A Minibinder for a Sigma-70 Family Sigma Factor

The target is a sigma-70 family sigma factor from Cytophagales, one of the proteins that direct bacterial RNA polymerase to promoters.

Target sequence: MFRLPSNHRPLEAIADADLWRHFRDGDELALGELAERYYKRLYNYGSKFSRDREVIRDCIQDLFLEIWDKRQTLSQPDSVKLYLLVSIRRRIYRRKTADKWLEESEELDFDSGLIGDLPIETAIIEDETSQYYVRKLQQLIPQLSRRQQEIIYLRFYENLDNEAIAEVMSLSRGAVANLLWRALKELKDYWYAGLVFLLMAGIGLLK

Starting binder, 67 residues: SEVVKRAKRLLKRIRKKGDLSEEIRAHMFILKLIVVTLEDPELSEENREEAIEAAEEVMELIEEADR

Backbone model:
Amino acid sequence: MFRLPSNHRPLEAIADADLWRHFRDGDELALGELAERYYKRLYNYGSKFSRDREVIRDCIQDLFLEIWDKRQTLSQPDSVKLYLLVSIRRRIYRRKTADKWLEESEELDFDSGLIGDLPIETAIIEDETSQYYVRKLQQLIPQLSRRQQEIIYLRFYENLDNEAIAEVMSLSRGAVANLLWRALKELKDYWYAGLVFLLMAGIGLLK
Amino acid sequence: SEVVKRAKRLLKRIRKKGDLSEEIRAHMFILKLIVVTLEDPELSEENREEAIEAAEEVMELIEEADR
Repeated sequence: MFRLPSNHRPLEAIADADLWRHFRDGDELALGELAERYYKRLYNYGSKFSRDREVIRDCIQDLFLEIWDKRQTLSQPDSVKLYLLVSIRRRIYRRKTADKWLEESEELDFDSGLIGDLPIETAIIEDETSQYYVRKLQQLIPQLSRRQQEIIYLRFYENLDNEAIAEVMSLSRGAVANLLWRALKELKDYWYAGLVFLLMAGIGLLK
Repeated sequence: SEVVKRAKRLLKRIRKKGDLSEEIRAHMFILKLIVVTLEDPELSEENREEAIEAAEEVMELIEEADR
């Protein structure tokens, strides 16, 4: 694990892109700050592919060690977050194929279980009560297909747009748009079926 | 995008009222998600038609609950 700088509060204010440039110039404390910023997100995302917590922790640690080792040949990504999500997904895949838990032709299985709380920074979510509805939707998400669960996770918990999701999942942008709609339609239908059930139960109680 | 414009106007109007019921807030949340989908140009025509119908259905639910 990278050491925190003696002045880590200034590093906490620095944008990801600037930290990336600093670590490429040899500042290991800048990479340590990036690792600290992203550990929980990478762990939460990675844990949807494996229940073995040590494998996920090892993958995250190895990712940052590899980034450090290759720092002089790495380019500046447009988005550090996107780069790290793509990279952790690929590393988990390689780990599972090397351990023979997946064949090379198989896809990773995303199992949402429960989706934790995430900052909501989409253009469509403007009020403070949206967290309540996200939490209610969490109970319905495991009923979606595995691809739909991953798309919902990346869209609403990682706040990625469809182009970024396409990059993470190696899908076309059109495939993402249409899978996202199918997932949202199923969630909507489940939601309103639940409302109808509650109304029918309420009527029965009054009788 | 006609349904998107109508949806955005309805969302703005209802939001101004304040003290919204949980039912109306749930409908507004779902309508917002549908609008985001409809704004994606890569949505297929079949799915776009379905999303338009869903948006109209939810707008009617908002109007009914608002009465």

The site is mostly helical. It combines aromatic side chains, including Y133, F156, W181, W191 and Y192, with the basic R173, R182, K185 and K188. The binder meets it mainly through helices 2 and 3 and the loop between them. Residues numbered above 100 belong to the target, and all others named here to the binder.

Structures and outcomes alike are computed, with no laboratory measurement. Each candidate is made from, and compared with, the best design so far, called the parent sequence.

Given L43M, N47A and V58Y, the first candidate is expected to bind far less well than the parent sequence. Originally, L43 in the loop rests against N178 and W181, N47 in helix 3 hydrogen-bonds to N178 and R182, and V58 grazes K188 and Y192. Alanine cannot make those side-chain bonds, but the candidate has no reliable placement, so the cause is uncertain.

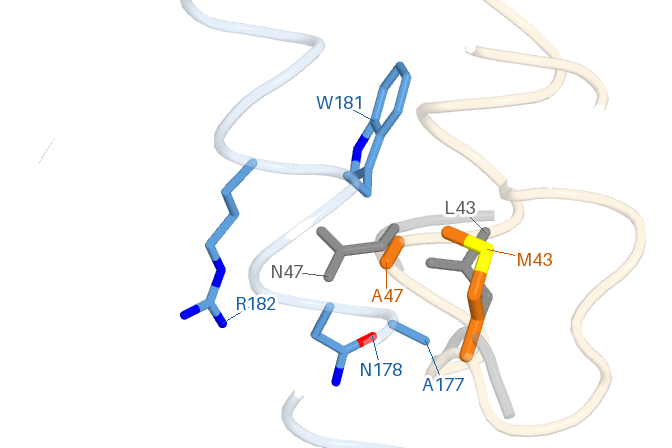
L43M and N47A near target N178, W181 and R182, with old side chains gray, new ones orange and target residues blue. Only one of the repeated predictions is pictured each time, with dashes for its possible hydrogen bonds; a bond that most other predictions lack is treated as absent in the text.

Introducing R25F, I30L and N47V produces much looser predicted binding. In the parent's helix 2, R25 lies against Y133 and I30 against K188, W191 and Y192. No dependable complex emerges, and the repeated loss of the N47 amide suggests, without proving, that its hydrogen bonds matter.

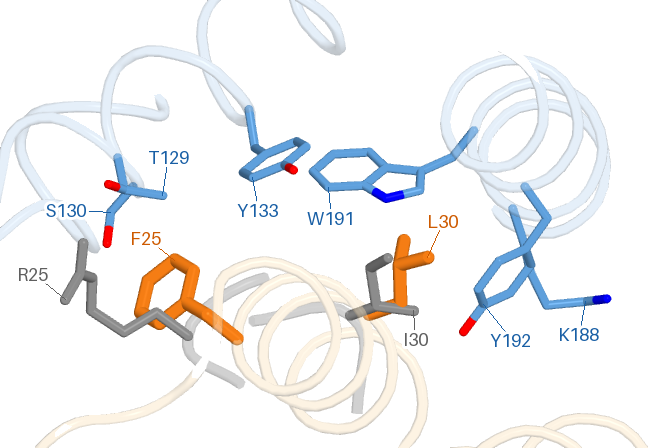
I30L and R25F near target Y133, K188, W191 and Y192.

If the binder is given E22K, E50W and A54Q, it is predicted to bind far worse. Before replacement, E22 hydrogen-bonds to Y132 and Y133, while in helix 3 E50 forms salt bridges with R182 and K185, and A54 sits against W181 and K188. Lost negative charge or crowding near W181 could be responsible, though the new arrangement is unresolved.

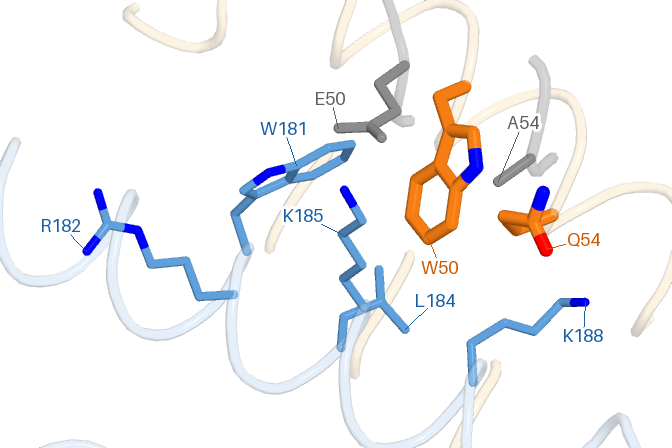
E50W and A54Q near target W181, R182, K185 and K188.

F29Y, I34M and A51F seem to hurt modelled binding severely. The parent's F29 nestles among S130, Y133, V134 and L137, while I34 and A51 meet W181 from different helices. A phenyl ring may not fit where the A51 methyl sits, but the candidate cannot be positioned well enough to tell.

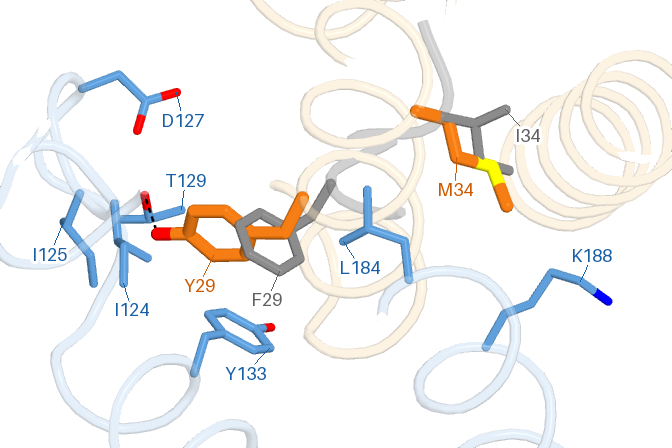
F29Y and I34M near target I124, Y133, L184 and K188.

The A26G, K32R and E42W candidate shows better predicted binding. In helix 2, G26 gives up alanine's packing against Y133 and W191 and makes a backbone hydrogen bond to Y133, while R32 touches I124 as lysine did. In the loop, W42 keeps contact with R173 and G174 but loses a backbone bond to N178. Glycine may allow a closer approach, and an indole suits an arginine neighbor, although neither effect is isolated. This candidate becomes the parent sequence.

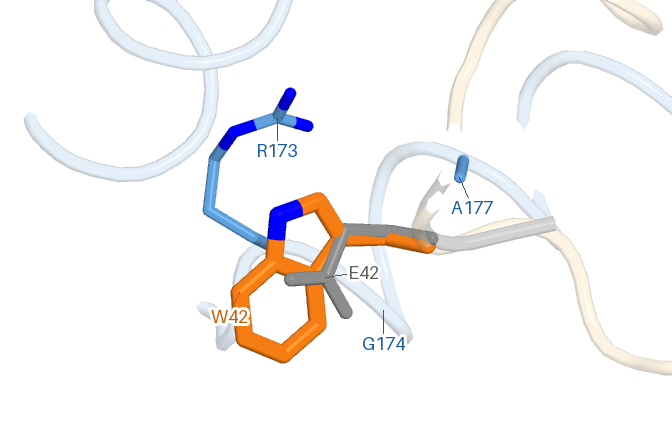
E42W near target R173, G174 and A177.

Given H27N, V36I and T37A, all in helix 2, the candidate is expected to surpass the parent sequence in binding. N27 retains histidine's hydrogen bond to Y192, and A37 stays against W181. Where V36 only brushes R155, the longer I36 reaches F156, a plausible hydrophobic gain that cannot be credited separately. All three replacements are carried into the parent sequence.

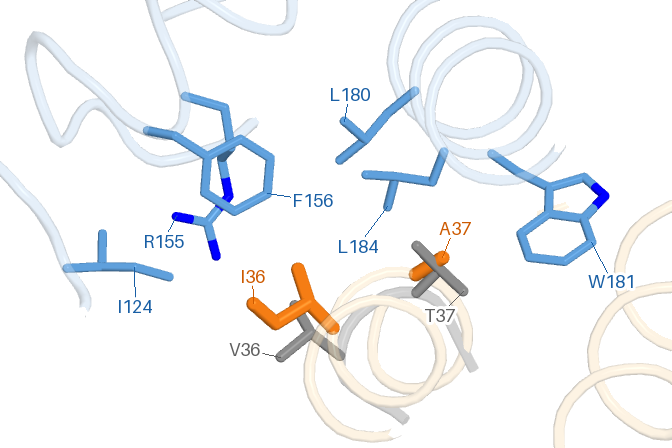
T37A and V36I near target R155, F156 and W181.

If the binder receives V3A, L11R and R25Q, it is predicted to bind about the same, so the parent stays. In helix 1, position 3 remains off the interface, while R11 gains a salt bridge to E126. Q25 keeps Y133 but leaves T129, and the G26 backbone bond disappears. Gains and losses may cancel.

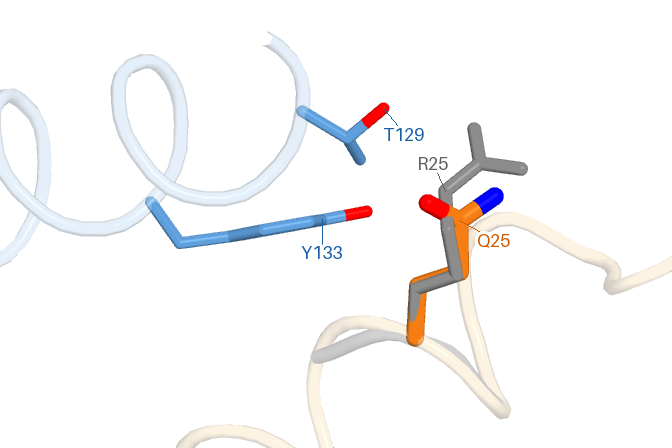
R25Q near target T129 and Y133.

E22D, A37F and L43H produce much looser computed binding than the parent sequence. D22 preserves the bonds to Y133, and F37 extends from W181 to L180 and L184. However, H43 loses leucine's packing against N178 and W181, and D40 loses its salt bridge to R173. The larger ring may displace the loop, or histidine may be too polar to stand in for leucine.

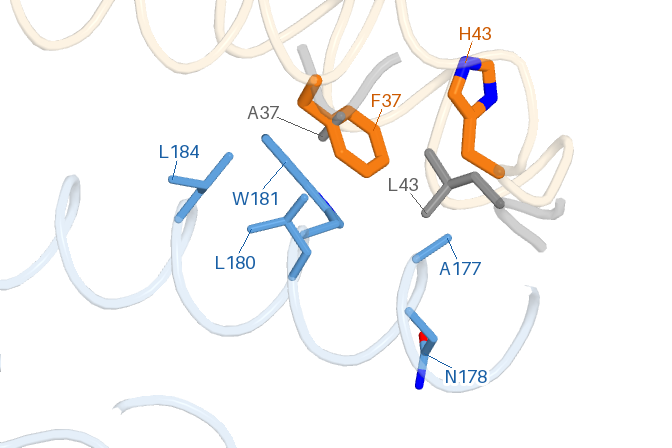
A37F and L43H near target A177, N178, L180, W181 and L184.

I30M, W42A and E50D appear neutral for predicted binding and are not kept. M30 touches the same residues as isoleucine, and A42 retains R173 but not G174. D50 still hydrogen-bonds to W181 and pairs with K185 instead of R182. The large ring at position 42 thus seems dispensable in this combination.

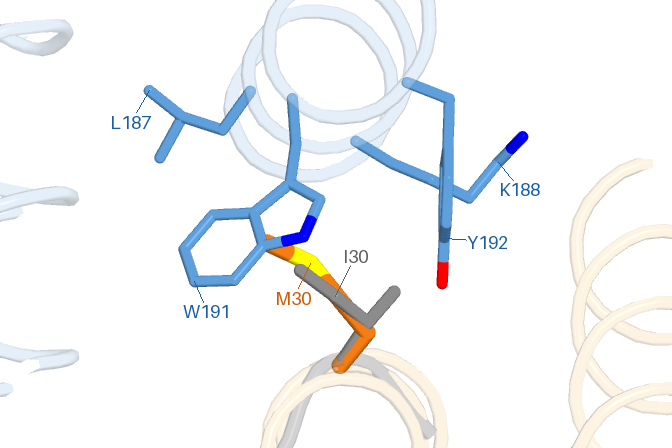
I30M near target K188, W191 and Y192.

The L11R, R25Q and I30M candidate shows essentially unchanged predicted binding, leaving the parent in place. Q25 holds Y133, and M30 again meets K188, W191 and Y192. This time R11 finds no lasting partner, which suggests that its earlier salt bridge is incidental.

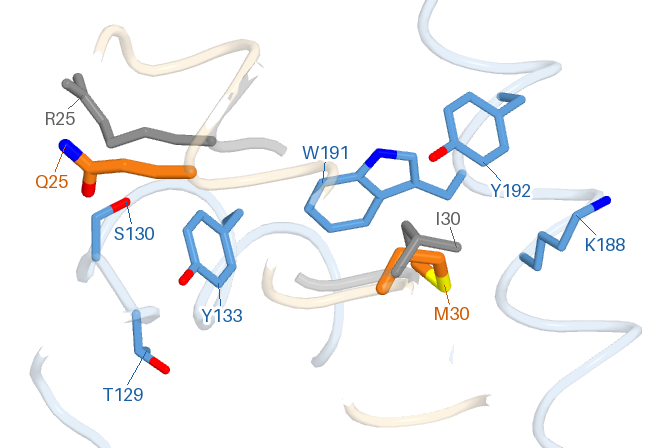
I30M and R25Q near target T129, Y133, W191 and Y192.

Given G26A, I36M and A37F, the candidate is expected to fall far short of the parent sequence in binding. A26 loses the backbone bond to Y133, and M36 meets R155 instead of F156. F37 again spreads over L180, W181 and L184, and again D40 loses R173 and A177. The recurrence suggests that bulk at position 37 gains contact at the loop's expense.

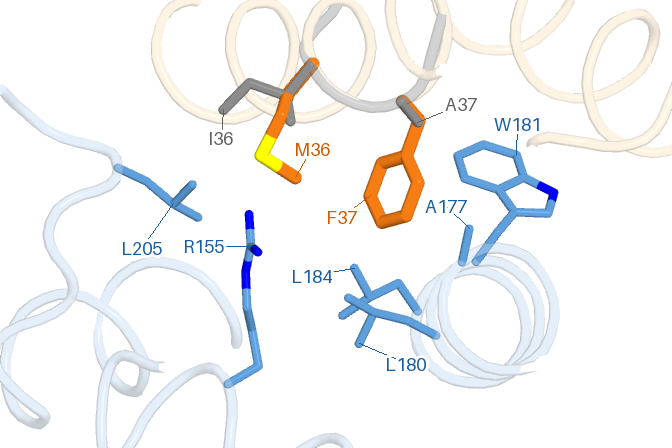
A37F and I36M near target R155, L180, W181 and L184, with the old binder laid onto the new pose.

D40N, L43M and L61A produce looser predicted binding. Neutral N40 stays near N162 and A177 but loses the hydrogen bond to N162 and the salt bridge to R173. M43 keeps W181 while releasing A177 and N178, and A61 in helix 3 no longer reaches Y192. Any of these losses could contribute.

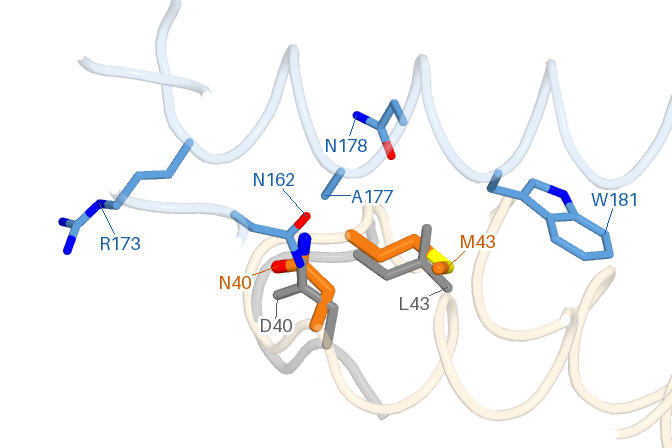
D40N and L43M near target N162, R173, A177, N178 and W181.

If the binder is given I30V, N47Q and A54L, it is expected to bind far worse. No trustworthy placement remains to compare with the parent's. Valine may underfill the space beside W191, glutamine may carry its amide past N178 and R182, and leucine may crowd W181 and K188.

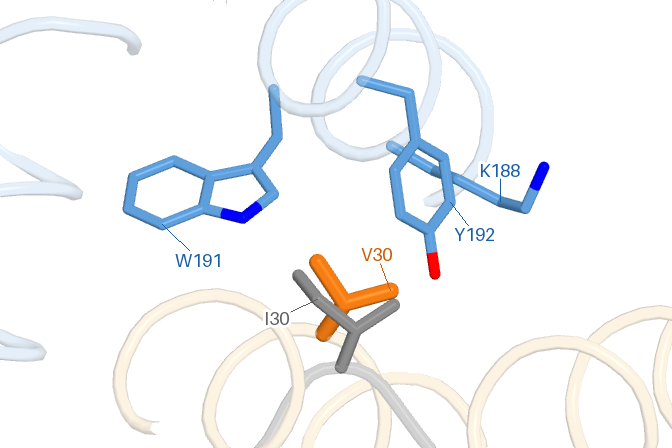
I30V near target K188, W191 and Y192.

R25Q, I30M and W42A seem to leave modelled binding about where it is, and the parent is retained. Q25 and M30 keep their predecessors' partners, A42 loses G174, and E57 gains a salt bridge to K188. This agrees with the earlier tolerance of these replacements.

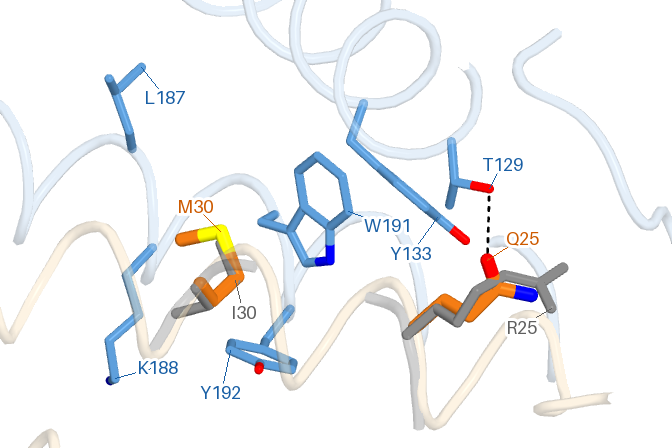
I30M and R25Q near target T129, Y133, K188 and W191.

The E50A, L61R and E64R candidate shows much the same predicted binding and is not adopted. A50 still touches W181, R61 lies against Y192 as leucine does, and position 64 stays clear of the target. Glutamate's hydrogen bond to W181 and salt bridge to R182 both vanish, as does the N47 bond to R182. The contacts do not explain why this costs so little.

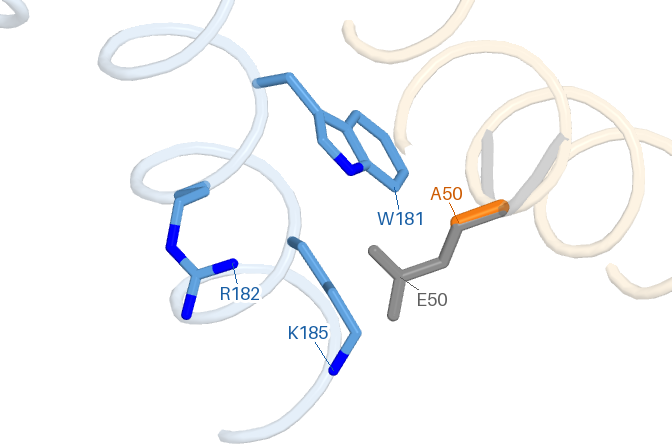
E50A near target W181, R182 and K185.

Given R25H, F29L and I36V, the candidate is expected to roughly equal the parent sequence in binding, and does not replace it. H25 keeps T129 and Y133, while L29 retains Y133, V134 and L137 and adds I124. V36 now reaches F156 too, which argues against isoleucine alone explaining the earlier gain.

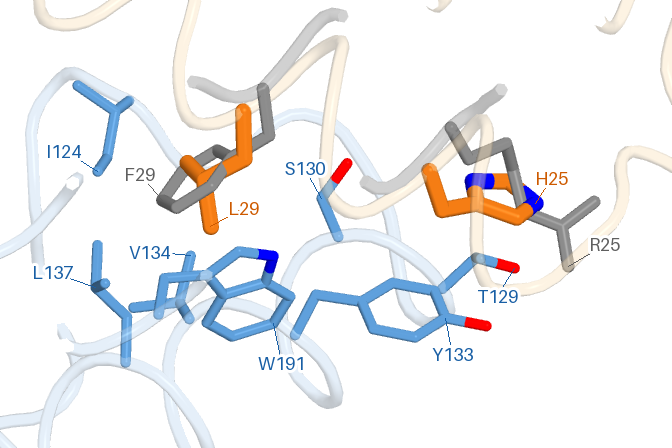
F29L and R25H near target I124, T129, Y133, V134 and L137.

The best design overall carries A26G, H27N, K32R, V36I, T37A and E42W. It is predicted to bind better than the starting binder, through a confidently modelled interface.

Final sequence: SEVVKRAKRLLKRIRKKGDLSEEIRGNMFILRLIVIALEDPWLSEENREEAIEAAEEVMELIEEADR

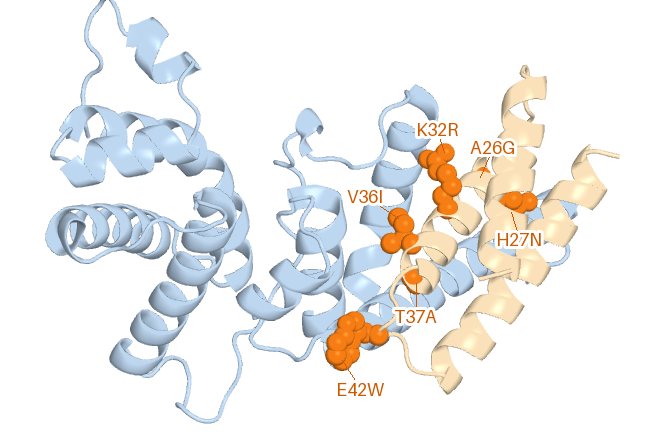
The final complex, with the target pale blue, the binder pale orange and side chains that differ from the start as orange spheres.

Because replacements come in groups, preferences at single positions are inferences. The predictions favor a binder that surrounds target W181 with aliphatic side chains at 34 and 43 and small ones at 37, 51 and 54. Nearby, they favor D40 facing N162 and R173, with S44 and N47 bonding to N178. Along helix 2, they favor glycine at 26 and hydrophobic residues at 29, 30, 33 and 36, accepting leucine at 29, methionine at 30 and valine at 36.

Positions 25, 42 and 50 allow more variety, and the charge at 50 appears optional. The changes to avoid are those that recur only in candidates with poorer predicted binding: replacing E22, L43 or N47, enlarging A54, and placing phenylalanine at 37.